A tyrosine on a helix of the target, a KTSC domain-containing protein from Pseudomonadota, marks a site that also takes in a short strand and neighbouring loops. The binder is a nanobody, whose three binding loops are CDR1, CDR2 and CDR3. All structures here are computed, and every verdict on binding is a prediction of interface quality, untested by experiment.

Target sequence: MHTANSIPLMKVTSSQIAAIGHNPATETLAIQFFHKGAPGNVYHYHNFSAAEYTAFAGAESIGRHFKQHIKPHAQKHPYQNMGVPSATPAAEVAVEQQKQEQAA

Starting nanobody: DVQLVESGGGLVQPGGSLRLSCAASGRIFSIYSMGWFRQAPGKEREFIGAISSSDGKTYYAVSEKGRFTISRDNSKNTLYLQMNSLRPEDTAVYYCAALVLLQGNPRRISVYYWGQGTLVTVSS

Structure prediction before any mutation:
């Protein structure tokens, strides 16, 4: 048993967006925006495919990608304000490893 | 219906070689980047390397430079890890993973699917 609406978030480097995540089974994008300098509410955007998410998450600017490709398309990606993030931690450890290797 | 299944683990002598395989569904393989992690007893799971779904570039943890090679066969939806010059310190459970490189940064990885793991033991 687990809440189907919980989407683990990972911090990103952006002036407007604090964290993002995706549930590929429900095709739901989660974005936590900054509010007054601190992480604020989480929004869920629907009909957001895994392919769209990999493009968003891989973008050079997360904020610019949102403004250009997601925000203007509310009809394609209906959204709702989910409030503050769930206090329940994700059971899976989402390991964000900072390892680098020069390409051969 | 998402499934990542590793195989090829086992017992190998120091200095030996071993090739691990990970079978994945085709949509996973075409959408997500794929990578390998390992977890030695009593240690945290550590990144070995990944191959990008978009451009096929490979990235390796600095500690594994030169001994391990990641490759893929898109016709078989299979990821490989070729491990050479194995040492007892390489003993671990090895995991296949479907992942996203956040902001194009190989240091910022978000894993979406894990395999069950395959045990590699390096011992005389």
């Amino acid at each position: 048993m687990h809440t189907a609406n919980s989407i683990p978030l990972m911090k990103v480097t952006s002036s407007q967006i604090a964290a993002i995540g995706h549930n590929p089974a429900t095709e739901t994008l989660a974005i936590q925006f900054f509010h007054k300098g601190a992480p604020g509410n989480v929004y869920h955007y629907h009909n957001f495919s895994a392919a769209e998410y990999t493009a968003f998450a891989g973008a050079e600017s997360i904020g610019r990608h949102f403004k250009q490709h997601i925000k203007p398309h509310a009809q394609k990606h209906p959204y709702q304000n989910m409030g503050v993030p769930s206090a329940t931690p994700a059971a899976e450890v989402a390991v964000e490893q900072q390892k680098q290797e020069q390409a051969a | 219906d998402v499934q990542l299944v590793e195989s090829g683990g086992g017992l190998v002598q120091p200095g030996g070689s071993l090739r691990l395989s990970c079978a994945a569904s085709g949509r996973i393989f075409s959408i997500y980047s794929m990578g390998w992690f390992r977890q030695a007893p009593g240690k945290e799971r550590e990144f070995i390397g990944a191959i990008s779904s978009s451009d096929g570039k490979t990235y390796y943890a600095v500690s594994e430079k030169g001994r391990f090679t990641i490759s893929r066969d898109n016709s078989k939806n299979t990821l490989y890890l070729q491990m050479n010059s194995l040492r007892p310190e390489d003993t671990a459970v090895y995991y296949c993973a479907a992942l996203v490189l956040l902001q194009g940064n190989p240091r910022r990885i978000s894993v979406y699917y894990w395999g069950q793991g395959t045990l590699v033991t390096v011992s005389s």

Residues are numbered sequentially along each chain, rather than by an antibody scheme. Each variant is built from and compared with the current lead, the best design up to that point.

What happens when the binder's Ile31, in CDR1, changes to Leu?

The replacement is predicted to weaken binding, so the starting design remains the current lead. Ile31 rests against Ala50 on the target helix, whereas the Leu variant cannot be placed reliably. As both side chains are hydrophobic and equal in size, the position of the branch may matter.

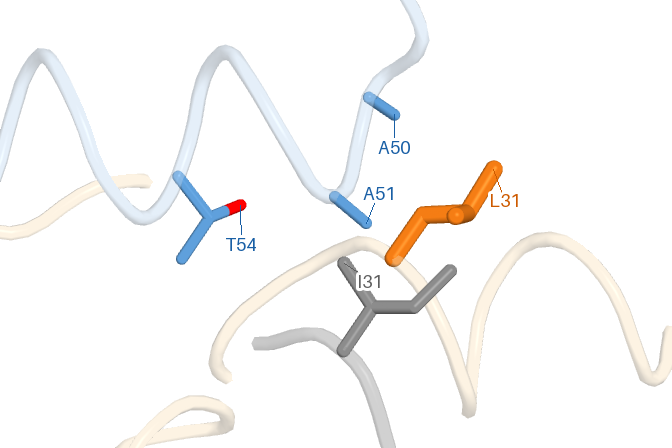
Ile31 to Leu beside target Ala50, Ala51 and Thr54, with the old side chain gray, the new one orange and target residues blue. Here and below, any dashes link polar atoms that lie close in one sampled model; the description keeps to bonds found in a majority of the models.

How do Gln103 to Asn and Pro106 to Glu, both in CDR3, fare together?

They are predicted to weaken binding greatly and are dropped. Gln103 lies against target Val12, Thr13 and Ile62, hydrogen-bonds to the Thr13 backbone, and joins Ala57 through a main-chain hydrogen bond. Pro106 only grazes target Gln97 and Lys99. The shorter Asn may fail to reach Thr13, but the variant gives no dependable structure to check.

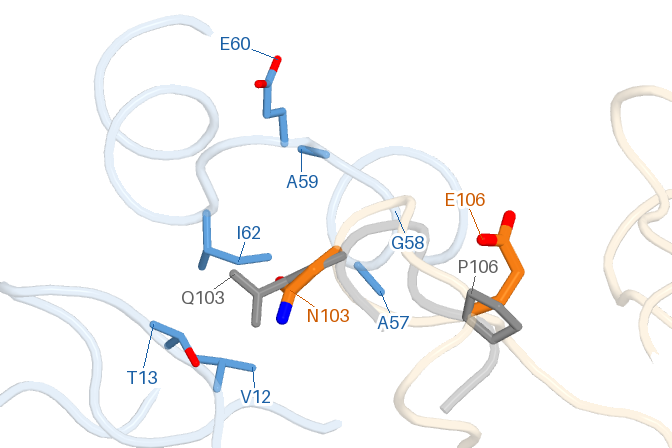
Gln103 to Asn and Pro106 to Glu, overlaid on the earlier pose near target Val12, Thr13 and Ile62.

What about Lys57 to Asn in CDR2 with Arg107 to Asn in CDR3?

This pair is predicted to strengthen binding, and the variant becomes the current lead. Arg107 leans on target Gln98, while Asn107 hydrogen-bonds to the backbone of target Val95. The binder shifts, and its Arg108 stops packing against target Glu96. Position 57 has no lasting contact either way, so the new bond is a plausible cause, though neither replacement is tested alone.

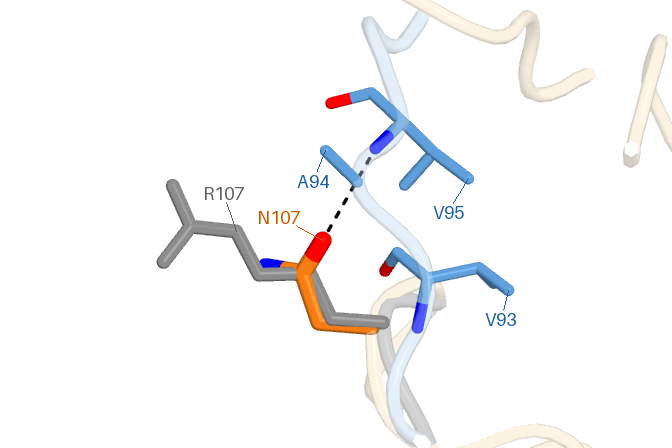
Arg107 to Asn near target Val93, Ala94 and Val95, with the old binder overlaid on the new pose.

What comes of Leu102 to Tyr and Gln103 to Phe in CDR3?

Binding is predicted to weaken sharply, and neither is kept. Leu102 fits against the nonpolar target residues Met10, Ile20 and Ala57, while Gln103 bonds to the Thr13 and Ala57 backbones. No convincing arrangement emerges with the two rings. They may be too bulky, and the Phe side chain cannot donate a hydrogen bond as Gln does.

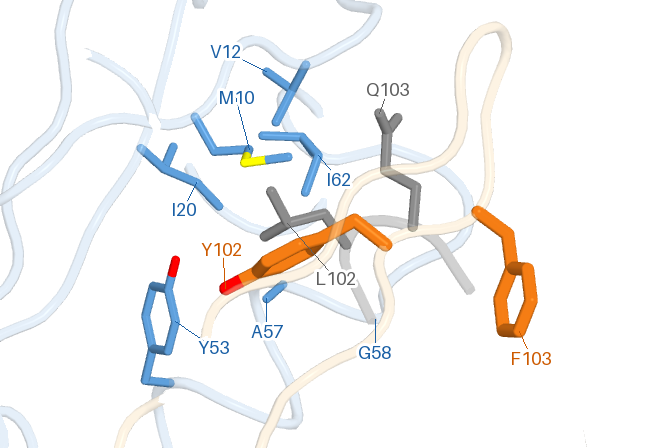
Leu102 to Tyr and Gln103 to Phe, superimposed on the earlier pose beside target Met10, Ile20 and Ala57.

Suppose CDR2 takes Asn57 back to Lys, along with Thr58 to Ile?

The combination is predicted to strengthen binding, giving a new current lead that carries Ile58 and Asn107. Thr58 just brushes target Lys99, and neither Ile58 nor either residue at 57 holds a consistent contact. The binder repositions, but the contacts do not explain the gain.

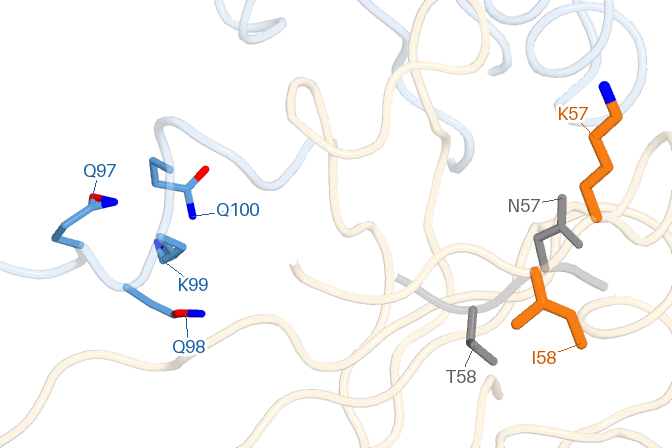
Asn57 to Lys and Thr58 to Ile, with the target stretch from Gln97 to Gln100.

How does CDR3 respond to Gln103 to Val and Arg108 to Tyr?

These replacements are predicted to weaken binding severely and are set aside. Arg108 only skims target Met10, Lys11 and Val12, whereas Gln103 is closely engaged. The variant's placement is uncertain, but short, nonpolar Val cannot reproduce the side-chain bond to target Thr13, which may be part of the cost.

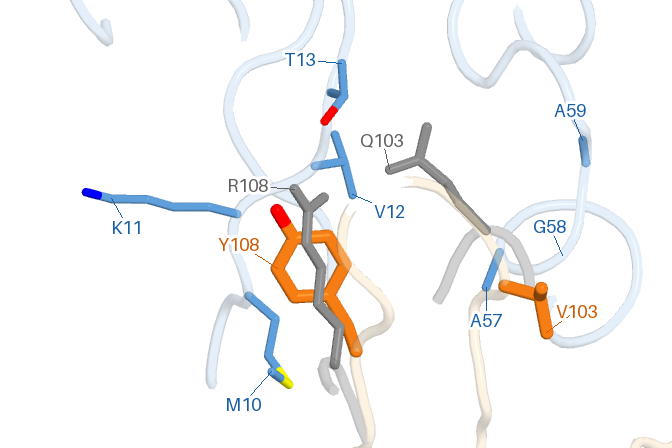
Gln103 to Val and Arg108 to Tyr, overlaid on the earlier pose by target Met10 through Thr13 and Ala57.

What follows from Tyr32 to Glu in CDR1 and Ser110 to Asp in CDR3?

A large weakening of binding is predicted, so the current lead stands. Tyr32 sits against target Thr54, and Ser110 lightly touches target Met10. With the two acids, the binder finds no reliable position. Lost aromatic packing or the cost of burying a charge could be responsible.

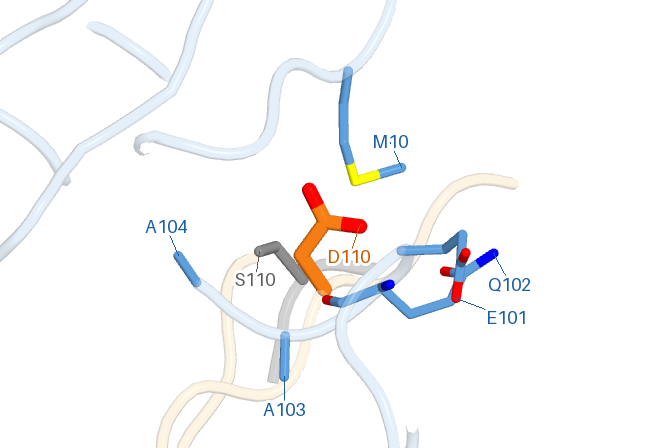
Ser110 to Asp, placed on the earlier pose near target Met10 and target Glu101 through Ala104.

And if CDR3 combines Gln103 to Asn with Tyr112 to Phe?

The pair is predicted to weaken binding greatly and is discarded. Asn103 keeps the main-chain bond to target Ala57 and adds a bond to the Ala59 backbone, but loses its hold on Val12, Thr13 and Ile62. Phe112 meets target His22, Pro24 and Tyr53 just as Tyr does, which casts suspicion on position 103. The binder shifts, bringing its framework Phe47 against target Gln98 and its Asn107 against target Gln97, evidently without making up the loss.

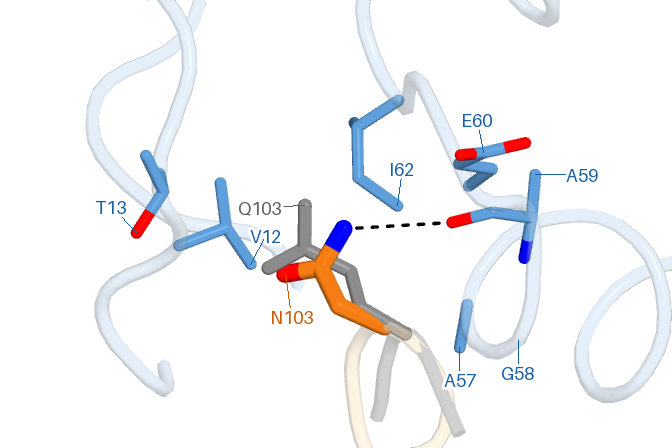
Gln103 to Asn among target Val12, Thr13, Ala57, Ala59 and Ile62.

What does Ser110 to Gln in CDR3 do on its own?

It is predicted to strengthen binding greatly, and this variant takes over as the current lead. Where Ser hardly reaches target Met10, Gln packs against it and hydrogen-bonds to both the Ile20 backbone and Tyr53. The longer side chain apparently carries its amide far enough to link the target's strand and helix.

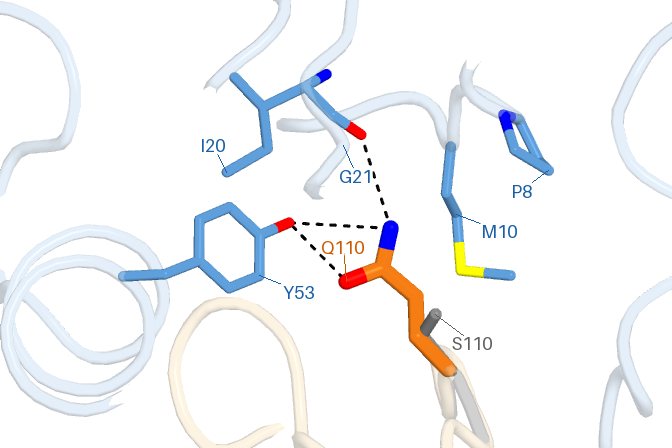
Ser110 to Gln beside target Met10, Ile20 and Tyr53, with the old binder superimposed on the new pose.

Where do Asn107 to Gln and Tyr112 to Leu, both in CDR3, leave the design?

They are predicted to weaken binding and are not retained. Either amide at 107 only skirts the target loop around Val95 and Gln97. Tyr112 lies against target His22, Pro24 and Tyr53 and bonds to the His22 backbone, while Leu merely grazes His22 and Pro24, probably the larger loss. Elsewhere, binder Val100 and Tyr113 gain packing, while Leu102 loses target Ile20 and Gln103 loses target Val12.

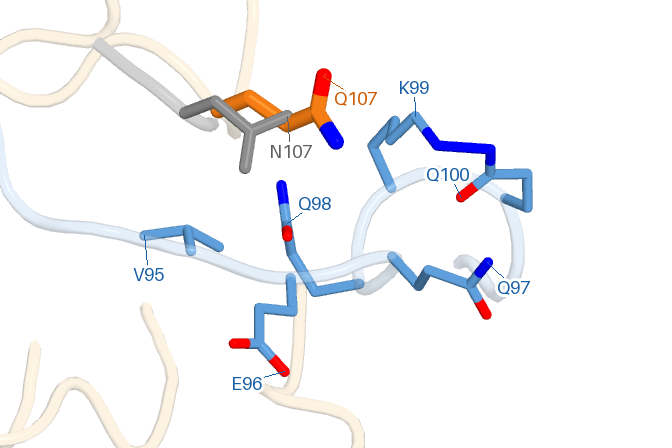
Asn107 to Gln alongside the target loop from Val95 to Gln100.

What if the binder's Gln110 is trimmed to Ala?

This is predicted to weaken binding sharply, so Gln stays. Ala scarcely touches target Met10 and loses the bonds to Ile20 and Tyr53. The binder also moves, and its Tyr112 loses the bond to target His22, suggesting that Gln110 helps keep nearby residues in place.

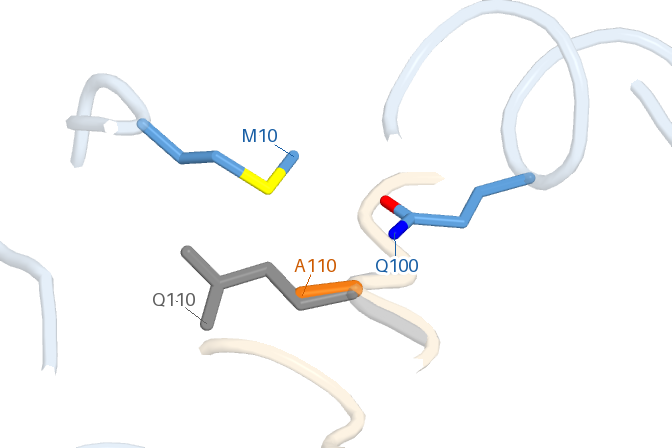
Gln110 to Ala near target Met10 and target Gln100, with the old binder overlaid on the new pose.

How do Gln103 to Met and Val111 to Tyr play out in CDR3?

Binding is predicted to weaken a great deal, and both are dropped. Val111 has no regular target partner, and the variant cannot be positioned with confidence. Met is about as long as Gln but lacks the amide that bonds to target Thr13. That may explain the loss, although a bulky Tyr111 could also disturb the loop.

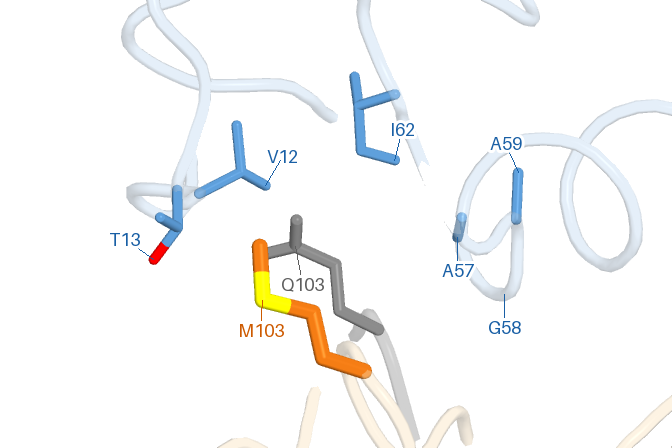
Gln103 to Met, set on the earlier pose among target Val12, Thr13 and Ile62.

What is the effect of Pro106 to Met with Arg108 to Tyr in CDR3?

Together they are predicted to weaken binding severely, leaving the current lead in place. Pro106 rests on target Gln100, which Met only brushes. Tyr108 packs against target Met10 but gives up the bond from Arg to the Lys11 backbone. The binder shifts, and its Gln103 loses target Val12. Both the missing bond and the loss of proline's stiffness may contribute.

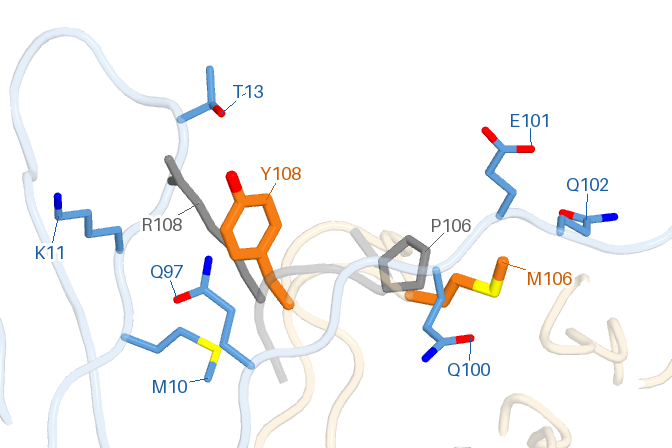
Pro106 to Met and Arg108 to Tyr near target Met10, Lys11 and Gln100.

What does the binder's Gln103 to Asn do without a second replacement?

Alone, it is predicted to weaken binding greatly, and Gln is retained. The main-chain bond to target Ala57 survives, but the Thr13 bond and the packing against Val12, Thr13 and Ile62 disappear. Asn offers the same amide on a chain one carbon shorter, so reach appears essential. This replacement may also account for the losses in the earlier pairs containing it.

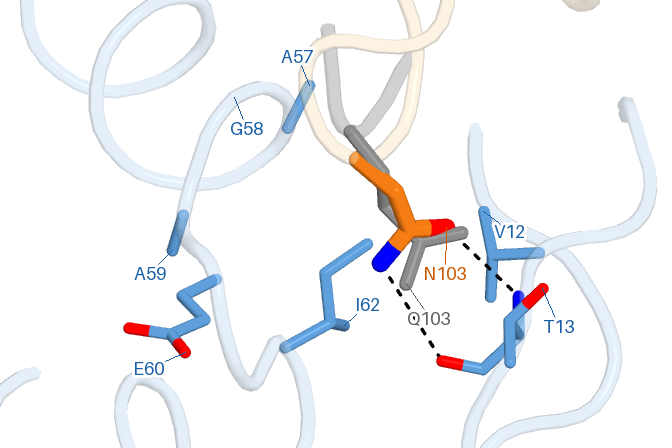
Gln103 to Asn, shown with target Val12, Thr13, Ala57 and Ile62.

How about Leu101 to Asn and Tyr113 to Ile, near the two ends of CDR3?

The variant is predicted to bind far more weakly and goes no further. Leu101 only skims target Ala57, and Tyr113 only skims target Pro24, yet no trustworthy complex emerges once they are replaced. Such light contacts do not explain the result; these residues may instead support the loop's shape.

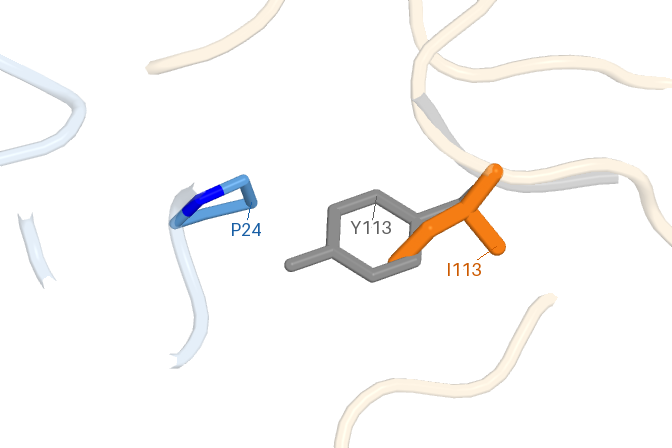
Tyr113 to Ile, superimposed on the earlier pose next to target Pro24.

What happens with Val100 to Met in the binder's CDR3?

This single replacement is predicted to weaken binding sharply, so Val remains. Val100 sits against target Tyr53, while the Met variant has no well-defined placement. The space beside that ring probably suits a compact, branched side chain better than a long, flexible one.

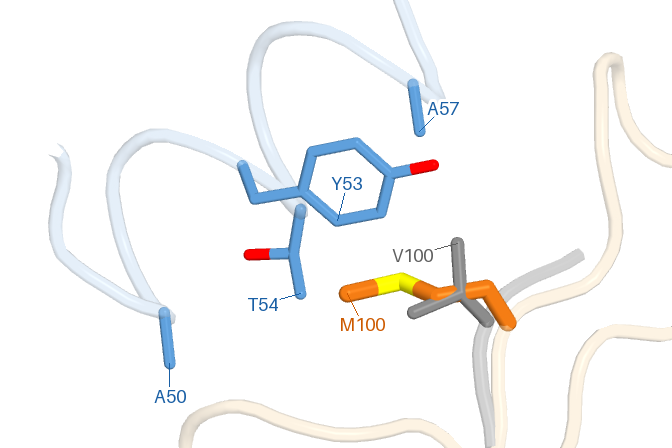
Val100 to Met, overlaid on the earlier pose by target Ala50, Tyr53, Thr54 and Ala57.

What results from Asn107 to Pro and Gln110 to Ser in CDR3?

They are predicted to weaken binding greatly and are not adopted. The variant's position is unresolved, but Ser is probably too short for the bonds Gln110 makes to target Ile20 and Tyr53, consistent with the earlier Ser and Ala designs. Asn107 has only glancing contacts, though Pro could constrain the loop unfavorably.

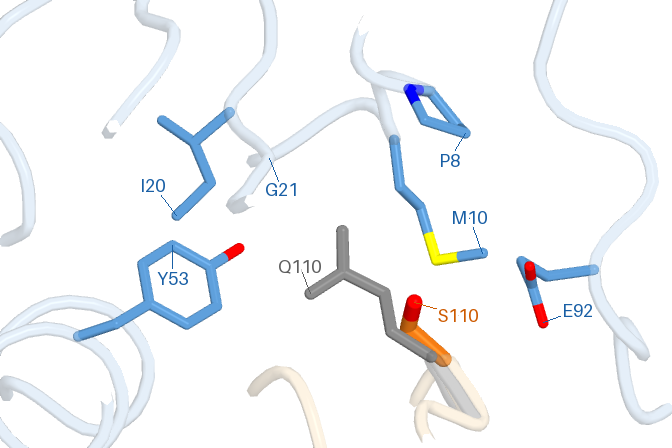
Gln110 to Ser, placed on the earlier pose beside target Met10, Ile20 and Tyr53.

How does Ile58 to His in CDR2 compare?

Predicted binding is essentially unchanged, and Ile is kept. In the current lead, Ile58 shares a main-chain hydrogen bond with target Ala103, near the chain's end. With His, the binder shifts and this position has no persistent contact, which suggests that the bond contributes little.

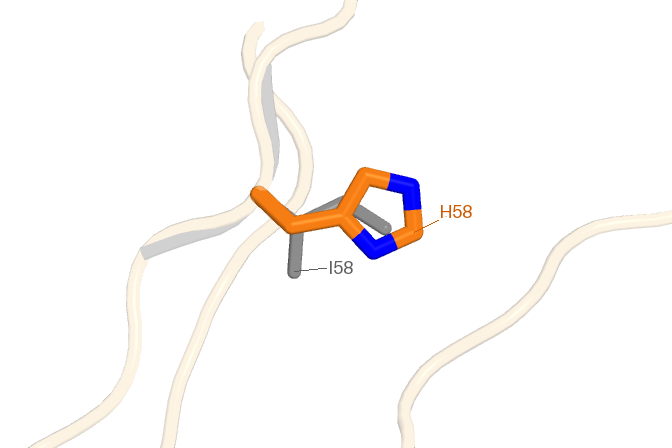
Ile58 to His, with the old binder overlaid on the new pose and no target residue close enough to draw.

What do Tyr32 to Trp in CDR1 and Tyr112 to Thr in CDR3 bring?

The pair is predicted to weaken binding severely and is dropped. Trp32 preserves the packing against target Ala50 and Thr54, but Thr112 loses target His22 and Tyr53 and hardly reaches Pro24. Binder Val100, Leu102 and Gln103 also lose target Tyr53, Ile20 and Val12, respectively, although binder Arg108 gains a salt bridge to target Glu92. Removing the ring at 112 is the likelier cause, but it is not tested separately.

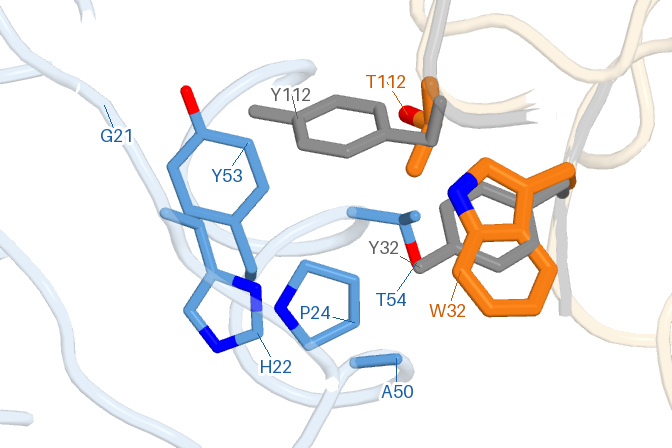
Tyr32 to Trp and Tyr112 to Thr with target His22, Pro24, Ala50, Tyr53 and Thr54.

Which design ranks highest overall?

It is the one carrying Thr58 to Ile, Arg107 to Asn and Ser110 to Gln. It is predicted to bind far more strongly than the start, with a confidently modelled interface.

Final nanobody: DVQLVESGGGLVQPGGSLRLSCAASGRIFSIYSMGWFRQAPGKEREFIGAISSSDGKIYYAVSEKGRFTISRDNSKNTLYLQMNSLRPEDTAVYYCAALVLLQGNPNRIQVYYWGQGTLVTVSS

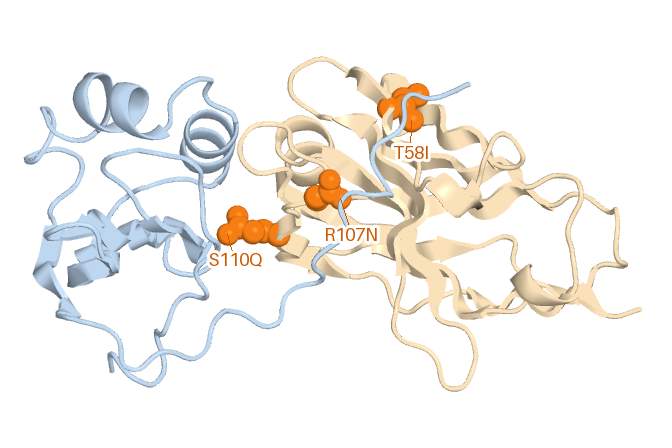
The whole final complex, with the target pale blue, the binder pale orange and side chains that differ from the start as orange spheres.

What does this target want from a binder?

The predictions favor a CDR3 that combines close packing with hydrogen bonds to the target backbone. The clearest preferences are for long, neutral amides: Gln103 reaching target Thr13, and Gln110 reaching target Ile20 and Tyr53. Compact Val100 suits the space beside Tyr53. Paired replacements suggest, less firmly, keeping Leu102 against target Met10, Ile20 and Ala57, and aromatic Tyr112 against target His22, Pro24 and Tyr53.

Around this core, the predictions favor binder Ile31 and Tyr32 on the target helix, with Pro106 and Arg108 against its loops, while position 58 accepts Ile or His. They argue against shortening either glutamine, removing its amide, lengthening Val100 or giving up the ring at 112. Even chemically mild replacements, such as Gln103 to Asn, can carry a large predicted cost when the side chain no longer reaches its partners.